# Fitting Two Helices to a Uma2 Family Endonuclease

How do you cover a surface where oily and charged groups lie side by side? That was the problem posed by our target, a Uma2 family endonuclease from an Anaerolineae bacterium. Its site mixed tryptophan, leucine and proline with arginine and glutamate, and shielding the first kind from water risks burying the second without a partner.

Here is the target: MVSQTNPIQAVRTAEEFDAFLAQFHTGDEIYEFIGGEIVEVPSNPYASEVGGTIFFFFKLFVREHAIAGHVTPADGGYWVSGERYAPDVAYISQERLPEPITKGYCPNPPNLAVEVVSDETSSEELNRLRWKITNYLAAETVAWVVFPVSQRVEVYVPGQPVQLLGIDDTLDGGTILPGFQLPVREIFK

And here is the starting minibinder, 65 residues long: SEEELRRELEQIQAAMVEIVKQFLAKIRSGEGPSADDYKEFKEQLEPLPARYERYLEEYIEARGR

Folding the sequences together gives this model.
Amino acid sequence: MVSQTNPIQAVRTAEEFDAFLAQFHTGDEIYEFIGGEIVEVPSNPYASEVGGTIFFFFKLFVREHAIAGHVTPADGGYWVSGERYAPDVAYISQERLPEPITKGYCPNPPNLAVEVVSDETSSEELNRLRWKITNYLAAETVAWVVFPVSQRVEVYVPGQPVQLLGIDDTLDGGTILPGFQLPVREIFK
Amino acid sequence: SEEELRRELEQIQAAMVEIVKQFLAKIRSGEGPSADDYKEFKEQLEPLPARYERYLEEYIEARGR
């Protein structure tokens, strides 16, 4: 099968996505498999910086508390509810990832995923995020959706209503990273 | 009505999550859904994401943000 786009193949399987990555992907692009489609992950410099700041604080916390889990930046990929995601930041426990994955995507979902919005006015991006949130929650993954322009965060915990955090609020690691706290203001400095 | 909006959002989210879980339990044992399965899955969920977004916008406005 030629890898060029074909309208009939707009909806594809996760297995076809894995084969695409193994055979054709040699560049720096980050891809996801969302709703049956291969999608290149959008980004911009500020969204990337915001993600990097969150990664820094997660990694610092994990190191300082000798936590055995793993923190991945944007190019770390995970299997989530039959799809393939590359959240901007993720934490995955040692129990879910006992051995490093050196090729392809991690076959277990992260415990916590952070998605940083690139274009808050893009209904397409926001619709994909809503699909991803549902699949994260179905996989028992906590999801943080970060809006850099609006300077707010939506927190999705399985079985709980959405929490809306503004600039004066503090993100809490909950049961996944007990004791972790990150003032929302610090994300956007 | 802020508390009522929160309850609506929770109910819609729970419904979507349950549909995803049932869909995956029905289809997979180590593989993801097929292209035709995704089409059917999207059709089953179709009204819920738009309803969630509408209530979320109302909830954000109710909080004055």

Every complex I describe was modelled, and every outcome predicted rather than measured. Each step began from the best design so far, the parent. Residues numbered above 65 are always the target's.

## Along the two helices

We begin with Q13F/Y59I, whose scoring suggested poorer binding, so the parent stayed. On the binder's first helix, Gln13 had hydrogen-bonded to target Thr134. Phenylalanine reached further, to Ile133 and Tyr156, but gave up that bond, possibly a poor trade. On the second helix, Ile59 still met target Leu164.

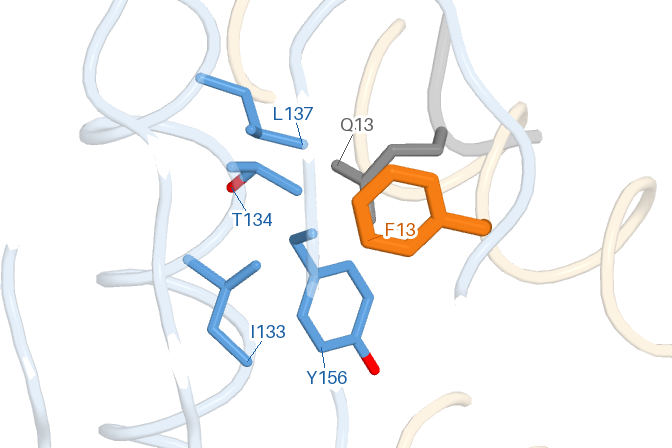
Q13F, with the old side chain gray, the new one orange, and target Ile133, Thr134, Leu137 and Tyr156 blue. Throughout, dashed lines are the polar contacts of just the one model drawn; the text counts only contacts that most of the models share.

The Y52R/L56P variant was compared with the parent, and its predicted binding was judged far worse. Binder Tyr52 had rested against Tyr156, while Leu56 only grazed that area. The variant could not be placed reliably; losing the ring or putting proline in a helix might explain why.

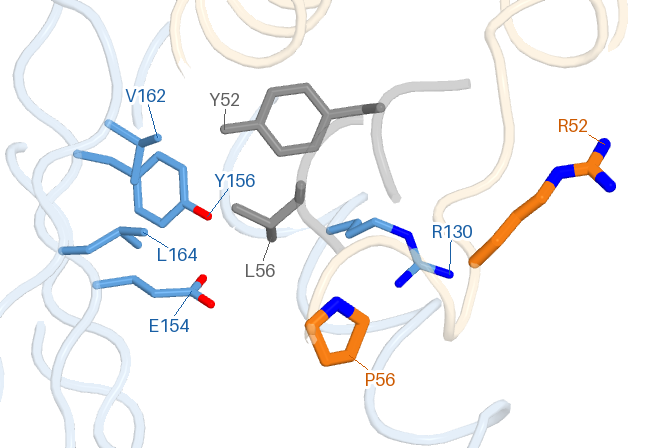
Y52R/L56P overlaid on the parent's pose, near target Arg130, Tyr156 and Leu164.

Y38R/E53F probably impaired binding severely, the prediction said. Binder Tyr38 had lain against target Phe33, Gly35 and Gly36, and Glu53 had formed a salt bridge with Arg130. With no dependable model of the variant, I cannot divide the blame.

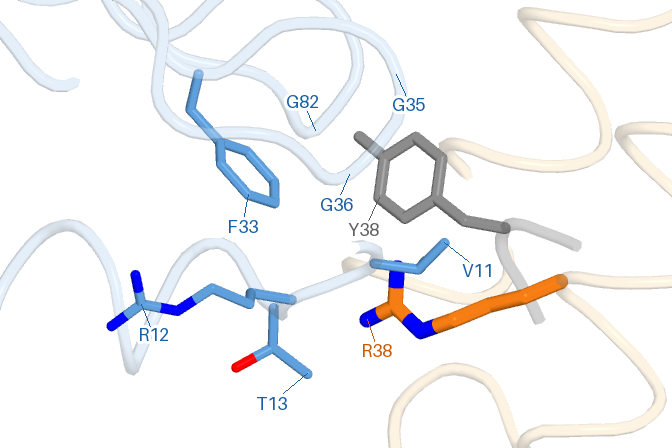
Y38R overlaid on the parent's pose, near target Phe33, Gly35, Gly36 and Gly82.

Of the parent and the V17Y variant, the better predicted binder was the parent, by far. Binder Val17 had nestled against Leu137 and Ala138. The variant's position was uncertain, but tyrosine may simply have been too large.

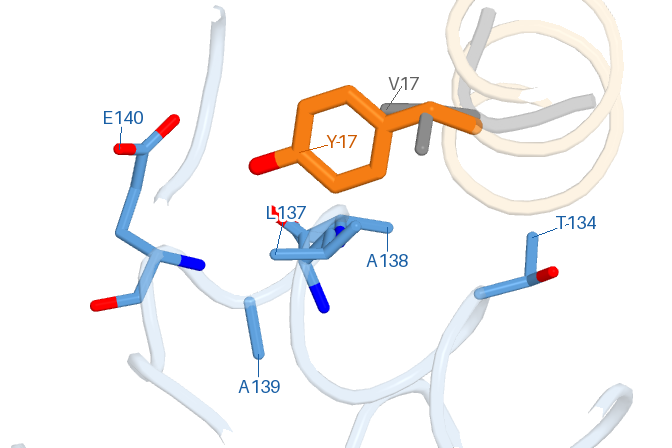
V17Y overlaid on the parent's pose, near target Leu137 and Ala138.

Note that A35Q was expected to leave the complex about as strong, and was not kept. Both alanine and glutamine merely brushed target Arg12 and Thr13, so extra length apparently found nothing to hold.

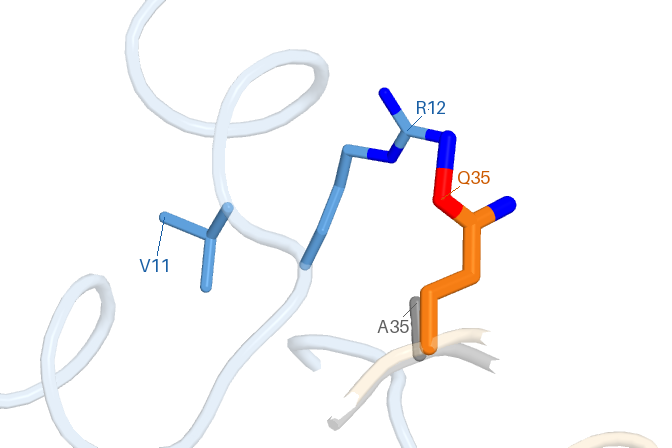
A35Q beside target Val11 and Arg12.

With E53P, recognition of the target was predicted to deteriorate sharply. Proline removed the binder's acidic partner for Arg130, and no clear binding arrangement emerged. Lacking a backbone amide hydrogen, it may also have disturbed the second helix.

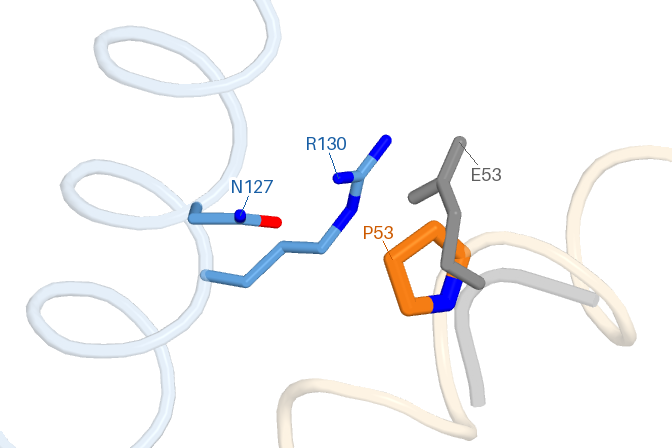
E53P beside target Asn127 and Arg130.

## The Pro161 loop and the Ala138 patch

Scoring E10D/K39L suggested better binding, and this variant became the parent. Binder Asp10 touched Pro161 as glutamate had, while neither lysine nor leucine at position 39 held a lasting contact. The contacts did not explain the gain.

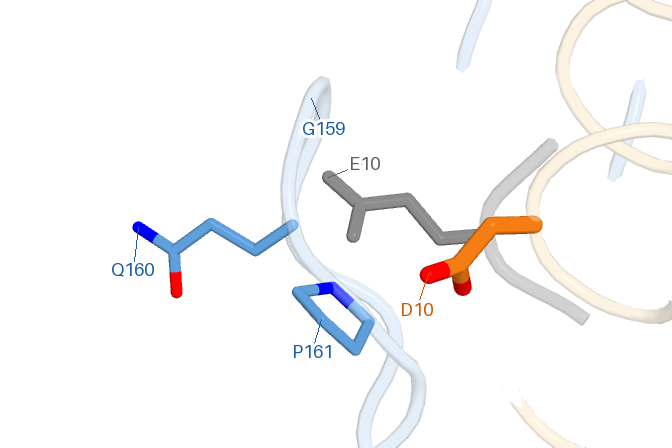
E10D beside target Gly159, Gln160 and Pro161.

V17Y was then tested against this new parent, and its predicted binding was again judged far worse. This time the ring settled on Leu137 and Ala138, but binder Asp10 lost Pro161 and Gln13 lost Leu137, as though the bulk had displaced the first helix.

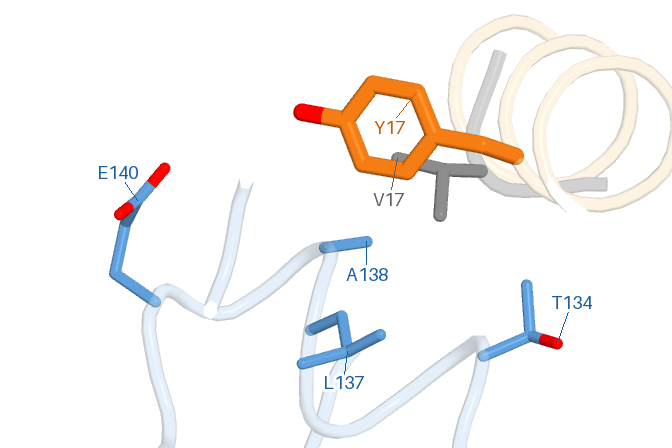
V17Y beside target Thr134, Leu137, Ala138 and Glu140.

V20L probably impaired binding, according to the models. Leucine kept valine's contacts with Asn135 and Ala138 and added Thr134. Yet binder Tyr38 lost target Phe33, and binder Lys42 lost Trp131 and its salt bridge to target Glu37. A larger residue on one helix may have unseated the other.

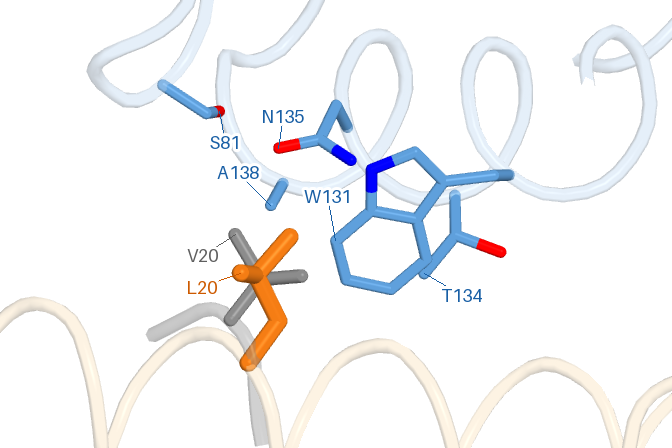
V20L beside target Thr134, Asn135 and Ala138.

## Around the Leu164 strand

Between the parent and L56Y/R65L, neither was predicted to bind better, so the parent remained. Where leucine had hardly reached, binder Tyr56 hydrogen-bonded to Arg152 and Glu154, and the terminal Leu65 found Leu164. Losses elsewhere, including binder Lys42's salt bridge, perhaps cancelled those gains.

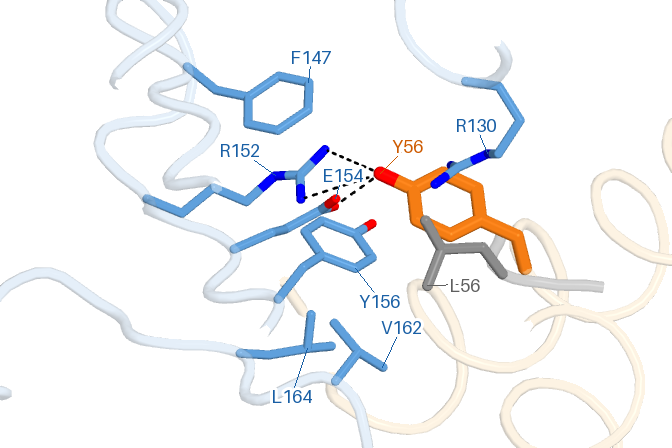
L56Y beside target Arg152, Glu154 and Tyr156.

D10F/I60V was expected to leave binding essentially unchanged, and was set aside. Binder Phe10 extended the Pro161 contact across Gly159 and Gln160, while Val60 skimmed only Leu164, withdrawing from Arg152 and Glu154. The changes could have been neutral or offsetting.

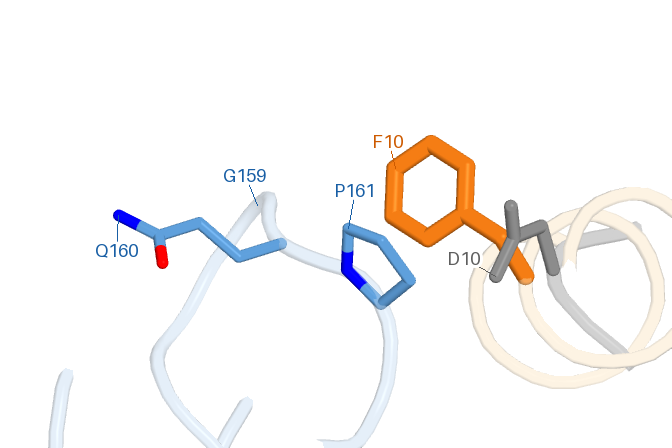
D10F beside target Gly159, Gln160 and Pro161.

With R6Q/I60L, predicted recognition continued about unaltered, and the parent stood. Binder Gln6 and Leu60 turned glancing contacts with Pro161 and Leu164, respectively, into closer packing, apparently without net benefit.

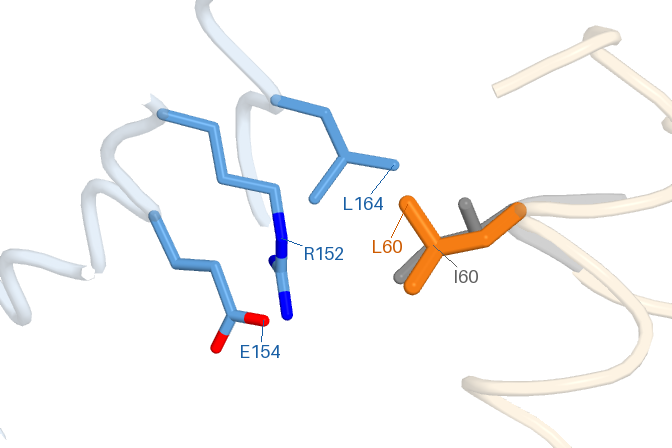
I60L beside target Arg152, Glu154 and Leu164.

## The binder's loop and the face over Arg130 and Trp131

Scoring I27M/Y59N suggested much poorer binding. Ile27, in the binder's loop, had scarcely met Gly82, whereas Tyr59 had covered Leu164. Small, polar asparagine seems a poor partner for leucine, but the changes came together and gave no trustworthy placement.

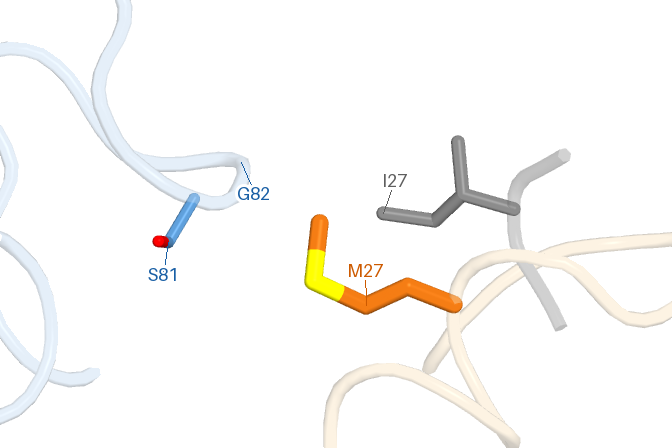
I27M beside target Ser81 and Gly82.

The I27T/Y52W variant was weighed against the parent, and its computed binding was judged far worse. Binder Thr27 lost the faint Gly82 contact, while Trp52 kept Arg130 and Tyr156 and added Ile133. These contacts offered no clear reason for so large a drop.

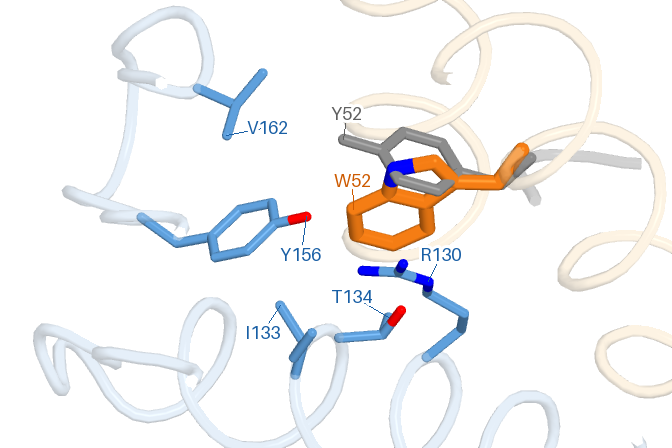
Y52W beside target Arg130, Ile133 and Tyr156.

V20I/E46D probably weakened binding greatly, by the same calculations. Binder Ile20 added Thr134, as leucine had, and Asp46 lost glutamate's light touch on Trp131. Both enlargements of Val20 thus accompanied a decline, suggesting limited room, although aspartate also favors helices less than glutamate does.

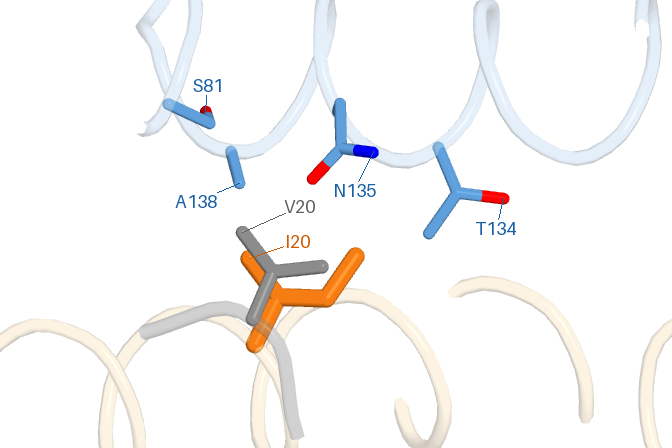
V20I beside target Thr134, Asn135 and Ala138.

Note that S34A/L45H was expected to weaken the complex. Binder position 34 stayed at the fringe of target Thr13, and His45 lay against Trp131 as leucine had. The more polar histidine may have suited that indole ring less well.

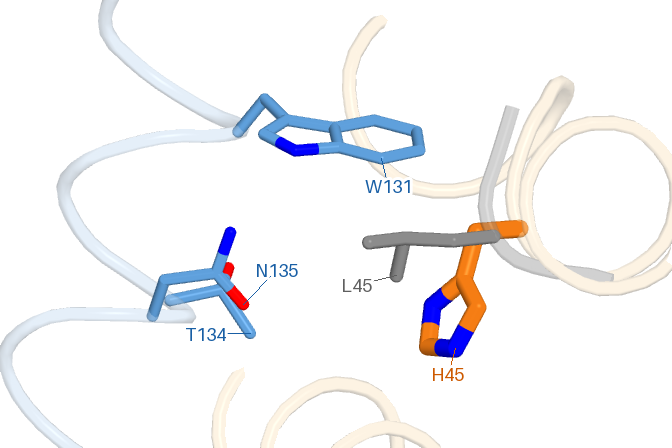
L45H beside target Trp131, Thr134 and Asn135.

With P49I, recognition was predicted to improve, and the change was carried forward. Binder Ile49 met Arg130 and Trp131, just as proline had, and Glu53 now also lay against Arg130. Restoring a backbone hydrogen-bond donor plausibly steadied the second helix while keeping a nonpolar contact.

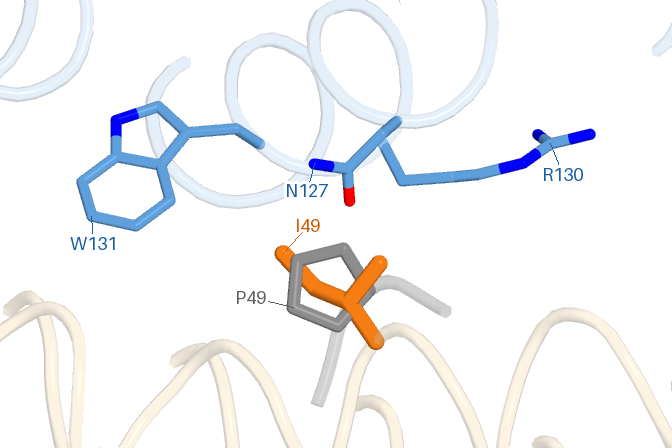
P49I beside target Asn127, Arg130 and Trp131.

## From Gly159 to Leu164

Scoring D10F/R63V suggested better binding, and both changes were kept. Binder Phe10 spread from Pro161 over Gly159 and Gln160, while Val63 largely gave up arginine's contact with Leu164. Aromatic rings often stack well on proline and flat peptide groups. But D10F had brought no net gain alongside I60V in an earlier parent, so neither change earned the credit alone.

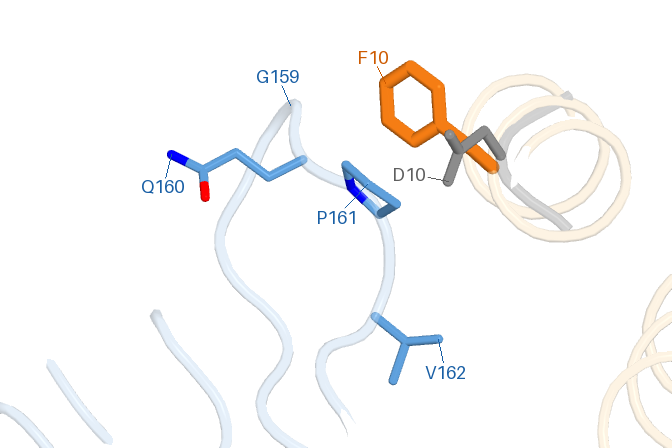
D10F beside target Gly159, Gln160, Pro161 and Val162.

That variant was the best overall, predicted to bind far better than the start, with a confidently modelled interface. Its net changes were E10F/K39L/P49I/R63V.

Here is its sequence: SEEELRRELFQIQAAMVEIVKQFLAKIRSGEGPSADDYLEFKEQLEPLIARYERYLEEYIEAVGR

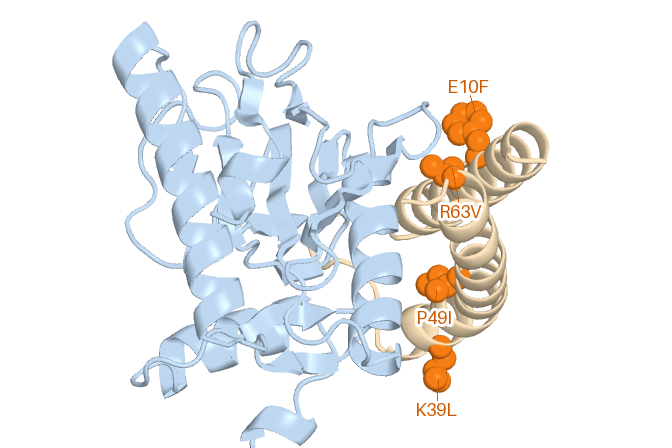
The final complex, with the target pale blue, the binder pale orange and side chains that differ from the start as orange spheres.

## The interface as a whole

So what did this target want? At its central helix, the predictions favored nonpolar cover: binder Phe41, Leu45 and Ile49 around Trp131, and compact valines at positions 17 and 20 against Ala138. Flanking these, the best design set aromatic rings on the target's loops and strands, with Phe10 on Pro161, Tyr38 on target Phe33, Tyr52 on Tyr156 and Tyr59 on Leu164.

Polar groups had partners too. Binder Glu53 paired with Arg130, Lys21 with Glu140, and Lys42 with target Glu37, while binder Gln13 hydrogen-bonded to the Gln160 backbone.

The predictions argued against bulk at binder positions 17 and 20, and against proline at 49 or 53. Paired changes also urged caution in replacing Gln13, Leu45 or those tyrosines. Above all, they favored side chains that suited the space and the helix, since extra contacts alone often brought nothing.